The target was endonuclease-reverse transcriptase from Haemaphysalis longicornis, possibly a single domain of it.

Target sequence: MITEINEKLGKTKQEIEGLNKSASEQANAITSLTQRVKDLQSRNNRLENRSRQQNHVFYGVDDHNRAETWEQSENLITTICKEELEIDLHSIQKAHRVGRYTESGKRPIVVNFPSYKEKRSVLTNAKKFKGSPYSVDQDYSPETRDIRKRLWEYAKAKRTDKDEVKLKGDRIVINGQAFVWDKEKEEVVQVRKR

Starting nanobody, numbered sequentially like the target: EVQLQESGGGLVQAGGSLRLSCAASGRTFGTYGMGWFRQAPGKEREFVAEIDRNGDDKYYADSVKGRFTISRDNAKNTVYLQMNSLKPEDTAVYYCAAPKGPYSSEYYWGQGTQVTVSS

Folding the sequences together gives this model.
């Protein structure tokens, strides 16, 4: 009776040890796979931003034609840049509306700039859009756009009209101090300097 | 040029509600959204709320979250600020504002409407 119980206890102890070892190996694998997924997501975001780096997005362009062609979008952008920025664009391509058409909306126009000089020229002269309905910004990945939205929300939460706020890529500068989105904490954190 | 005209201000008891309206006109109306700031006597003009041109994104100051709601009527080019559970510290001149760019800290401003919350 006692000998039989001791043998069962020994066997059970061995099974527990085996299960603990297997659980530890699975935990290590989960940790490794989780890190690989994070690395792949980060790489995918960088590649997507890189694929978009030659693009600008134009806002505020009247949108009355659901079936606007890419050539029509190119002509709109070329005309706007000539009239408002005093720039002659010659090499832009793949200009097209993005998003859902609505009668009251103005879908953004994404434009590819094969010429770096032309892309920079638009950016440099973008101040001339002041007072017009138009603006232009860099074409960011969806993840980077979401980060920018969260940073902007953070900046507005306690803002006065005297606060200087500048959104730069995936960071925001508030009165000279830089802030970024911390994915692990799911919060905005200040970038330390010095 | 943009013209912004606020309405709906007035005197209300604490705990009460008011609805502000801002009608905007002009070539640049609403391209980058519309919003509200407020200025109490002796203080800086502070952000209250902003809504984008499509109504998809709304932003609120921490001091008004859960009490104020911004909304937009695209057909009328009008933005509304519903102010509930008003407190004496909400007393201020409320200004309608239109951003000059999609993430600009510069604004076109209205004339302002007085909101007074009594104890």
């Amino acid at each position: 009776m006692i000998t039989e119980i001791n043998e069962k206890l020994g066997k059970t102890k061995q099974e527990i040890e085996g299960l603990n070892k297997s659980a530890s190996e699975q935990a290590n694998a989960i940790t490794s796979l989780t890190q690989r997924v994070k690395d792949l997501q980060s790489r995918n975001n960088r590649l997507e931003n890189r694929s978009r780096q030659q693009n600008h997005v134009f806002y505020g362009v009247d949108d009355h034609n659901r079936a606007e062609t890419w050539e029509q979008s190119e002509n709109l952008i070329t005309t706007i840049c000539k009239e408002e920025l005093e720039i002659d664009l010659h090499s832009i391509q793949k200009a097209h509306r993005v998003g859902r058409y609505t009668e009251s909306g103005k879908r953004p126009i994404v434009v590819n700039f094969p010429s770096y000089k032309e892309k920079r020229s638009v950016l440099t002269n973008a101040k001339k859009f002041k007072g017009s309905p138009y603006s232009v910004d860099q074409d960011y990945s969806p993840e980077t756009r979401d980060i920018r939205k969260r940073l902007w929300e953070y900046a507005k939460a306690k803002r006065t009209d005297k606060d200087e706020v500048k959104l730069k890529g995936d960071r925001i500068v508030i009165n000279g101090q830089a802030f970024v989105w911390d994915k692990e904490k799911e919060e905005v954190v200040q970038v330390r300097k010095r | 040029e943009v013209q912004l005209q606020e309405s709906g201000g007035g005197l209300v008891q604490a705990g009460g509600s008011l609805r502000l309206s801002c009608a905007a006109s002009g070539r640049t109306f609403g391209t980058y959204g519309m919003g509200w700031f407020r200025q109490a006597p002796g203080k800086e003009r502070e952000f209250v709320a902003e809504i984008d041109r499509n109504g998809d994104d709304k932003y609120y100051a921490d001091s008004v979250k859960g009490r104020f709601t911004i909304s937009r009527d695209n057909a009328k080019n009008t933005v509304y600020l519903q102010m509930n559970s008003l407190k004496p510290e909400d007393t201020a001149v409320y200004y309608c504002a239109a951003p000059k760019g999609p993430y600009s800290s510069e604004y076109y401003w209205g004339q302002g409407t007085q909101v007074t919350v009594s104890s």

All structures and binding effects described here were predicted computationally, not measured.

The first variant carried E106D in the binder's CDR3, where E106 made no steady target contact. This sequence was predicted to bind more loosely. It could not be placed on the target with confidence, and the contacts did not explain the cost of the shorter acid.

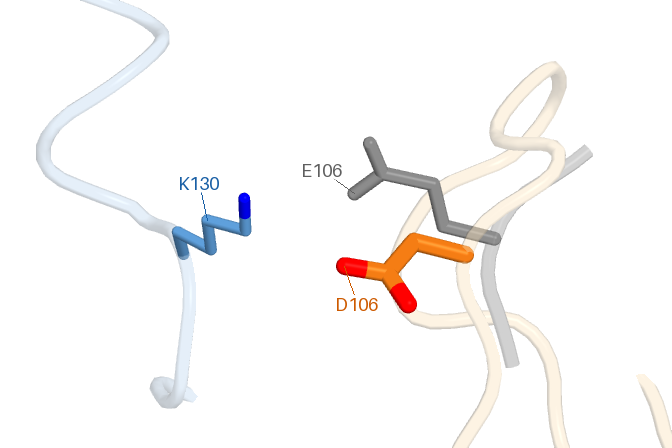
E106D, laid onto the parent pose near target K130, with the old side chain gray, the new one orange and target residues blue. In every panel, a dashed line is a polar contact in that particular model; some don't hold up in repeat predictions, and the text doesn't count them.

The next variant combined G30S and Y32H in CDR1 with K58T in CDR2. Only Y32 had engaged the target, packing against Y134 and S135 and hydrogen-bonding to the Y134 backbone. The edits were predicted to make the nanobody bind worse. No reliable pose emerged, and their effects could not be separated.

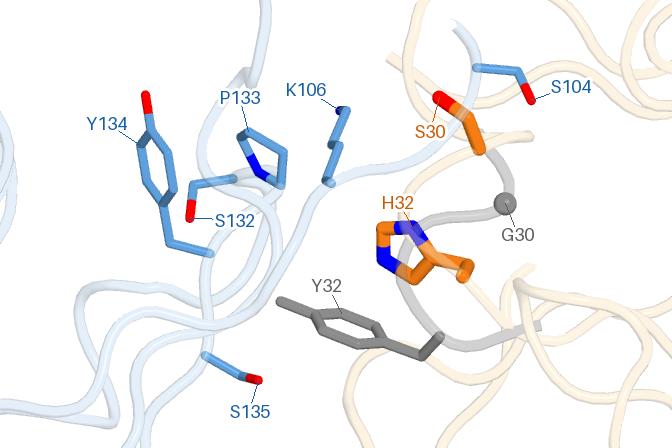
Y32H and G30S, laid onto the parent pose near target K106 and S132 to S135.

R27Y and Y32K in CDR1 were tested with Y107G in CDR3. R27 had formed a salt bridge with target E84, Y32 lay against Y134 and S135, and Y107 hydrogen-bonded to K156 and rested on R159. Predicted binding worsened sharply, leaving the pose uncertain. Disturbing three contacting residues at once probably removed too much support.

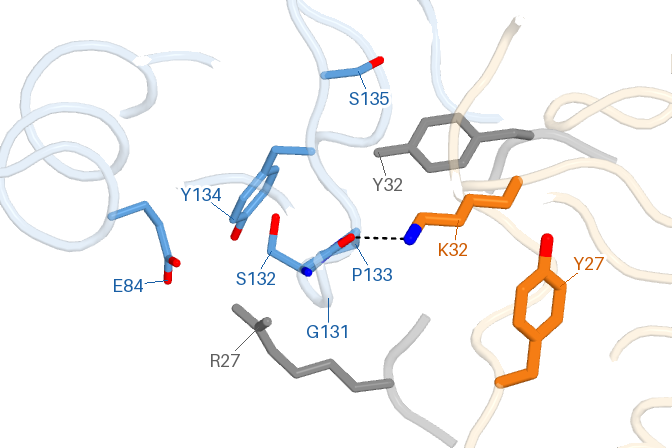
Y32K and R27Y near target E84 and G131 to S135.

Y32H was then paired with P99A and P102R in CDR3. Y32 contacted target Y134 and S135, whereas P99 had no steady partner and P102 only grazed S135. With these edits, the interaction was expected to strengthen greatly, and the variant became the parent sequence. H32 hydrogen-bonded to the target's S132 backbone and packed against P133, R102 hydrogen-bonded to and lay against target Y59, and A99 made no steady contact. Arginine's reach and a loop freed of two prolines may have helped, although no edit was isolated.

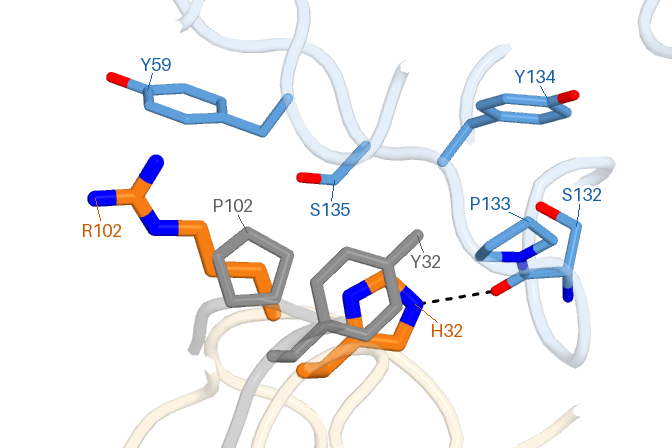
Y32H and P102R near target Y59 and S132 to S135.

Y59F altered the binder's own Y59, a CDR2 residue lying against target W152, E153 and K156. The resulting sequence was predicted to bind more loosely. F59 kept that packing and added K149, but the salt bridge between binder E106 and target K130, present in the parent sequence, disappeared. The hydroxyl may suit this charged helix face, though the local contacts did not explain the loss.

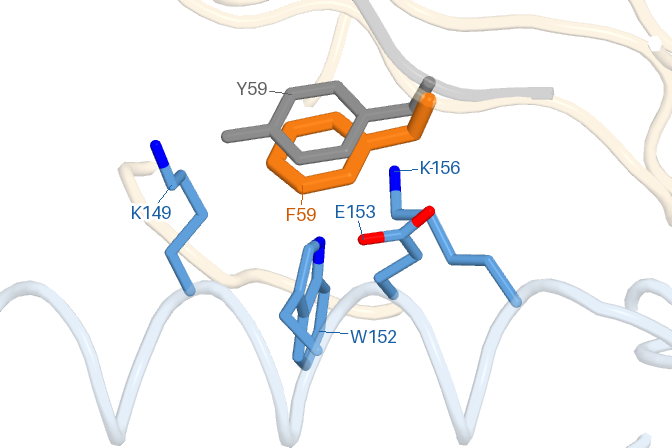
Binder Y59F near target K149, W152, E153 and K156.

R53K and D57W in CDR2 were combined with R102Y. R53 had brushed target G60 and K106, D57 formed a salt bridge with K149, and R102 engaged target Y59. The edits made the nanobody bind far worse in the prediction, with no dependable pose. Replacing two charged contact residues with bulky aromatics was a plausible cause.

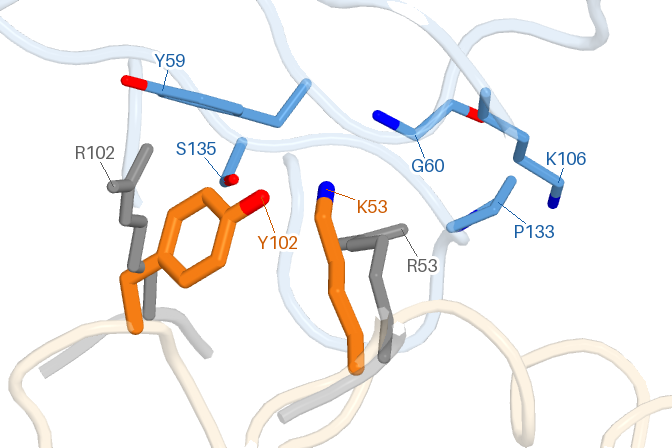
R102Y and R53K near target Y59, G60, K106, P133 and S135.

Y103R, E106M and Y107V all fell in CDR3. Y103 had packed against target W152 and L167, E106 paired with K130, and Y107 hydrogen-bonded to K156 and R159. Computed binding worsened greatly, and the complex could not be modelled reliably. Aromatic packing, a charge pair and hydrogen bonds were probably all compromised.

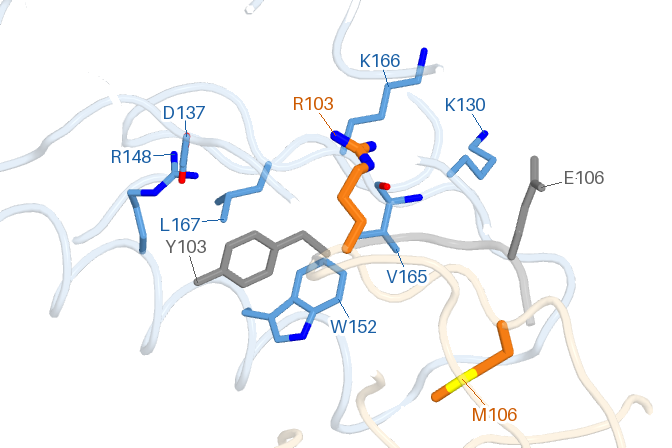
Y103R and E106M, laid onto the parent pose near target K130, D137, W152 and L167.

Another CDR3 variant carried K100T, S105Y and Y108L. K100 had shared a backbone hydrogen bond with target G131, the S105 backbone bonded to R159, and Y108 skimmed G131. With these edits, the interaction was expected to weaken markedly. No trustworthy pose was obtained, and because the parent's bonds here ran through the backbone, they offered no clear explanation.

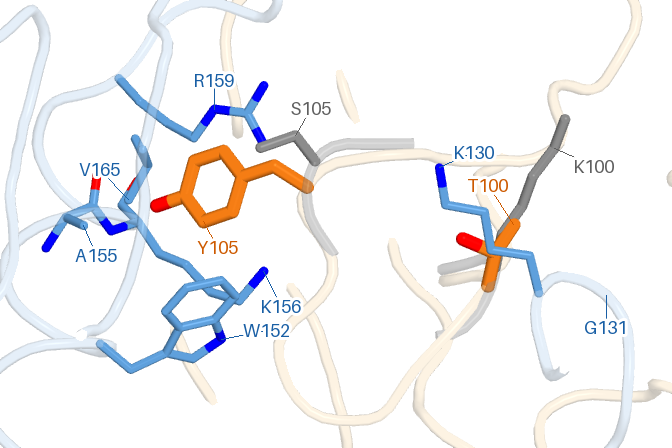
S105Y and K100T near target K130, G131, W152, K156 and R159.

S105W changed only the serine whose backbone bonded to target R159. The sequence containing it was predicted to bind more tightly and became the parent sequence. W105 packed against target W152, K156, R159 and V165 and hydrogen-bonded to the backbone of T160 and D163. Binder R102 gained a salt bridge with D137, while Y107 lost its contacts with R159 and F47 stopped packing there. The indole apparently filled space that serine had left empty, while still offering a hydrogen-bond donor.

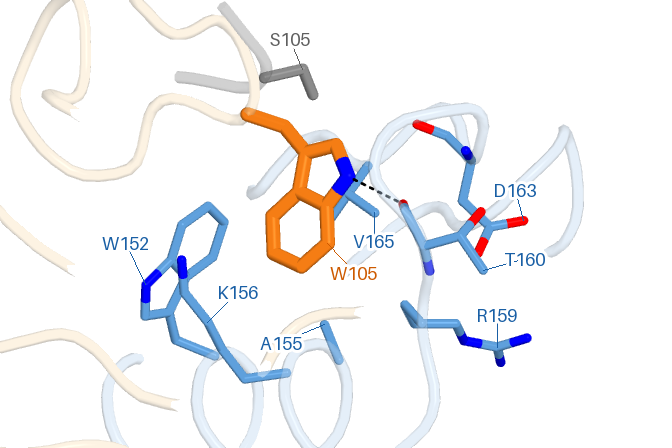
S105W near target W152, K156, R159, T160, D163 and V165.

Y108D replaced a CDR3 tyrosine that only skimmed target G131. The edit made the nanobody bind about as well as before in the prediction, and it was not carried forward. D108 had no steady partner, consistent with a peripheral position.

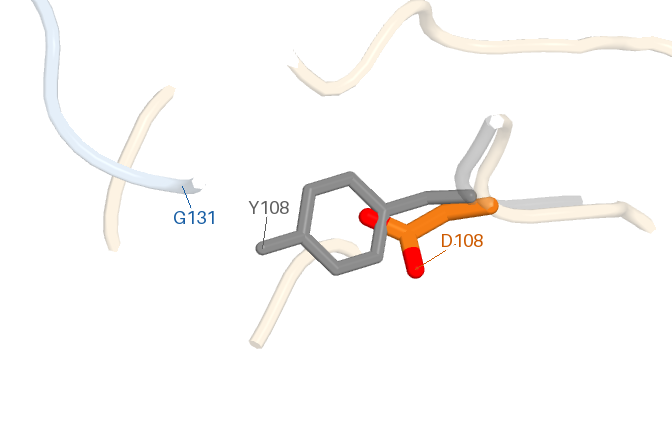
Y108D near target G131.

Y103R was next combined with Y107F and Y108F. Y103 rested on target W152 and L167, Y107 hydrogen-bonded to K156, and Y108 lay at the edge of G131. Predicted binding worsened steeply, without a credible pose. Since position 108 had tolerated a larger change, the charge at 103 or the missing hydroxyl at 107 seemed more likely responsible.

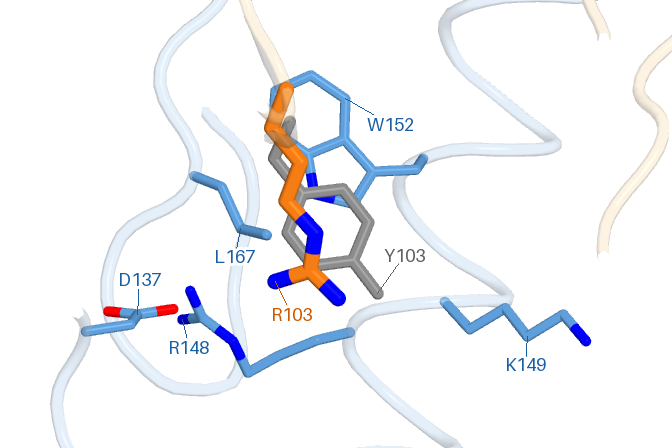
Y103R near target D137, R148, K149, W152 and L167.

Y107D tested, on its own, the tyrosine hydrogen-bonded to target K156. With this edit, the interaction was expected to weaken severely, and the binder's placement became uncertain. Although an acid could in principle pair with lysine, aspartate was probably too short, and the ring may also have supported the loop.

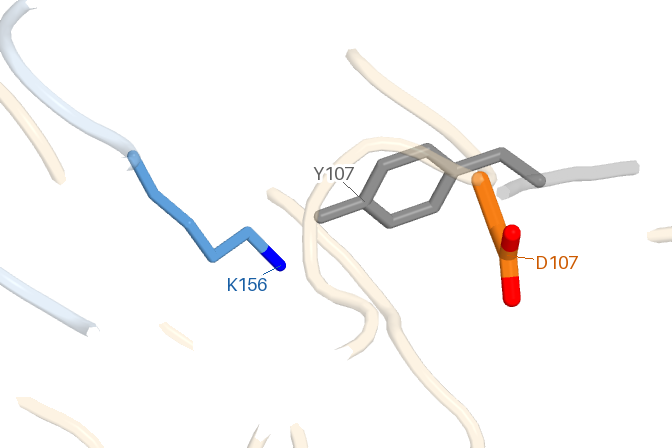
Y107D near target K156.

E50V replaced the CDR2 glutamate that formed a salt bridge with target K156. This sequence was predicted to bind far more loosely and yielded no convincing pose. Valine could not balance the lysine's charge, which suggested that this pair anchored the interface.

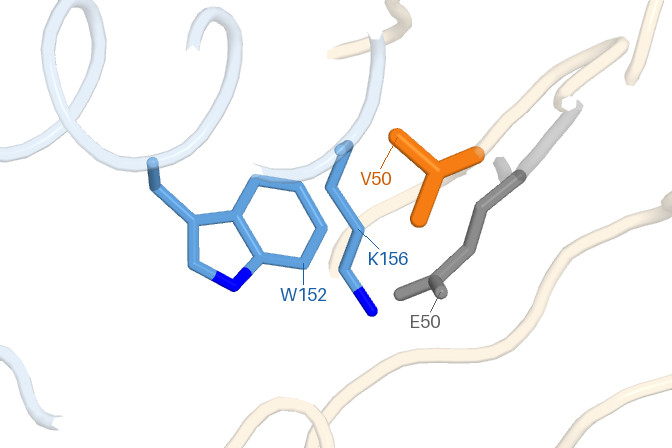
E50V near target W152 and K156.

W105F exchanged the tryptophan that packed among target W152, K156, R159 and V165 and bonded to the T160 and D163 backbone. The edit made the nanobody bind far worse in the prediction. F105 retained the packing and added A155, but lacked the hydrogen bonds. Binder framework residues E44 and R45 also lost contacts with T160 and D161, and gains elsewhere, including a salt bridge from binder E50 to R159, did not compensate. The indole NH, perhaps with the larger ring, seemed to hold this target loop in place.

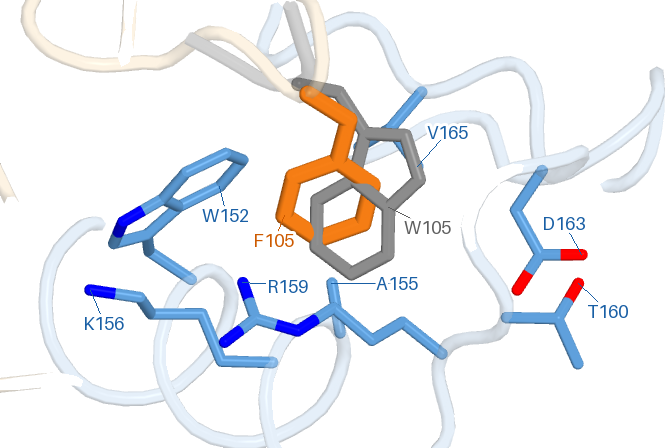
W105F near target W152, A155, K156, R159, T160, D163 and V165.

Y59N returned to the binder tyrosine lying against target W152, E153 and K156. Computed binding worsened greatly, and no pose was well supported. Together with the milder loss for phenylalanine, this implied that the ring mattered most and that a small polar group could not replace it.

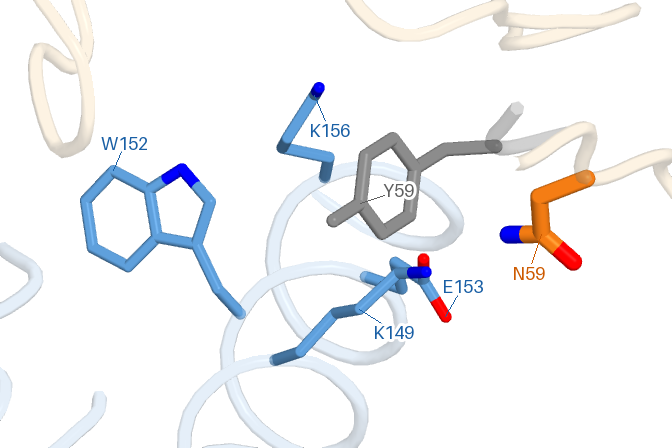
Binder Y59N near target K149, W152, E153 and K156.

F29S altered a CDR1 phenylalanine with no steady target contact. With this edit, the interaction was expected to strengthen, and the variant became the parent sequence. S29 only brushed target S132 and P133. Binder T31 stopped packing against P133, while R53 gained a hydrogen bond to its backbone, despite approaching the like-charged target K106. The benefit was probably indirect, arising from a resettling of the loops.

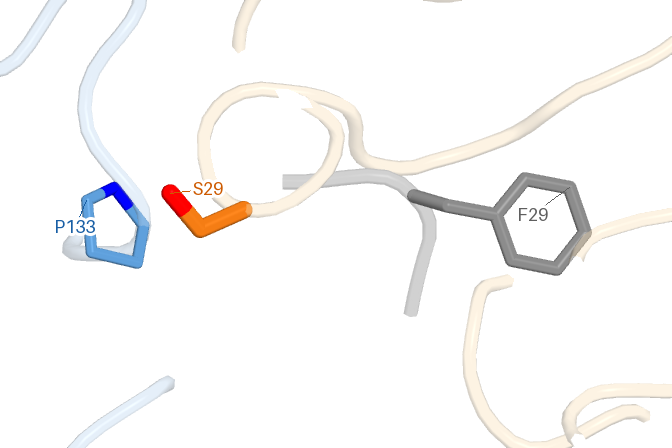
F29S near target P133, with the earlier binder laid onto the new pose.

R27L, Y103D and Y107W were tested together. R27 by then only grazed target G131, Y103 packed against W152 and L167, and Y107 bonded to K156. The sequence containing them was predicted to bind far more loosely. L27 and W107 made no steady contacts, and D103 sat near the like-charged target D137. Binder R102 lost its salt bridge to D137, and binder Y59 lost its packing against W152. Repulsion and lost aromatic contact probably both contributed.

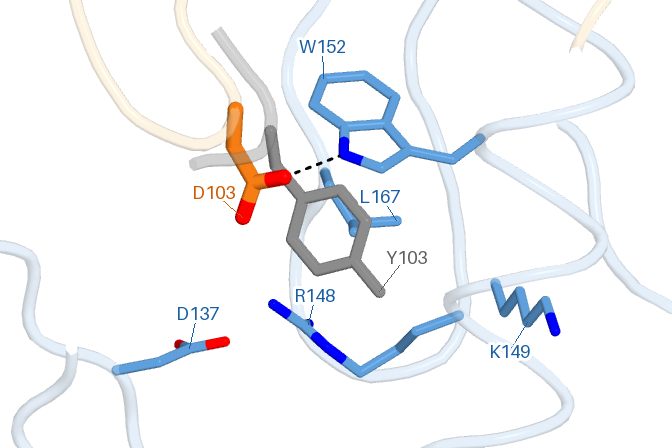
Y103D near target D137, R148, K149, W152 and L167.

R27G was combined with R102L and Y103T. R27 lay lightly against target G131, R102 contacted target Y59 and D137, and Y103 covered W152 and L167. The edits made the nanobody bind far worse in the prediction, and its pose was unresolved. Leucine could not keep the salt bridge, and threonine was probably too small to replace the ring.

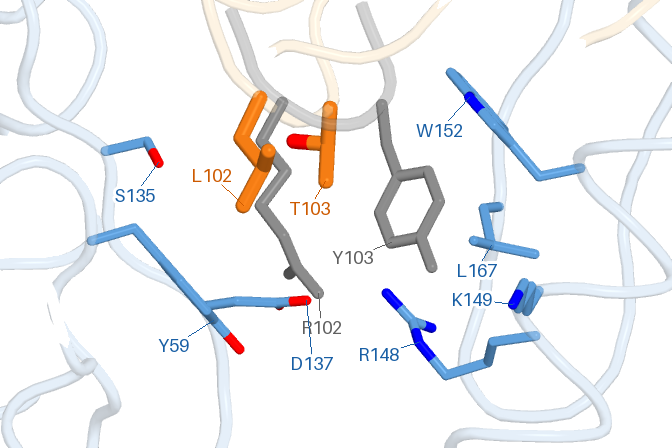
Y103T and R102L near target Y59, D137, W152 and L167.

The best design overall carried F29S, Y32H, P99A, P102R and S105W. It had a confidently modelled interface and was predicted to bind far better than the starting nanobody.

Final sequence: EVQLQESGGGLVQAGGSLRLSCAASGRTSGTHGMGWFRQAPGKEREFVAEIDRNGDDKYYADSVKGRFTISRDNAKNTVYLQMNSLKPEDTAVYYCAAAKGRYSWEYYWGQGTQVTVSS

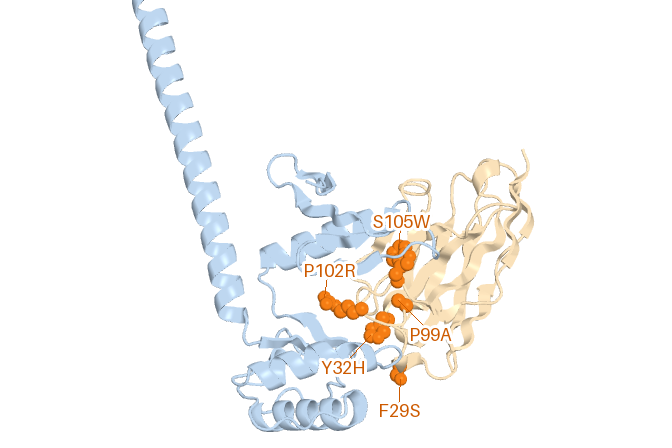
The whole final complex, with the target pale blue, the binder pale orange and side chains differing from the start as orange spheres.

The predictions favored aromatic residues around target W152 and a polar network around K156. Single edits gave the clearest support to tryptophan at binder position 105, for both packing and hydrogen bonding, to tyrosine at 59 and 107, and to glutamate at 50. They also favored glutamate over aspartate at 106, near target K130, and serine over phenylalanine at 29. Binder Y103 against W152 and L167, R102 against target Y59 and D137, D57 against K149 and H32 against S132 and P133 appeared useful, but were edited only in combinations. Framework residues F37, E44, R45, F47 and W109 held the target stretch from K156 to K162 and were never varied, while position 108 tolerated aspartate.

The predictions disfavored removing the acidic partner of target K156, shrinking the contacting aromatics or losing the indole at binder position 105. Every variant that placed a charge at 103 also fared poorly.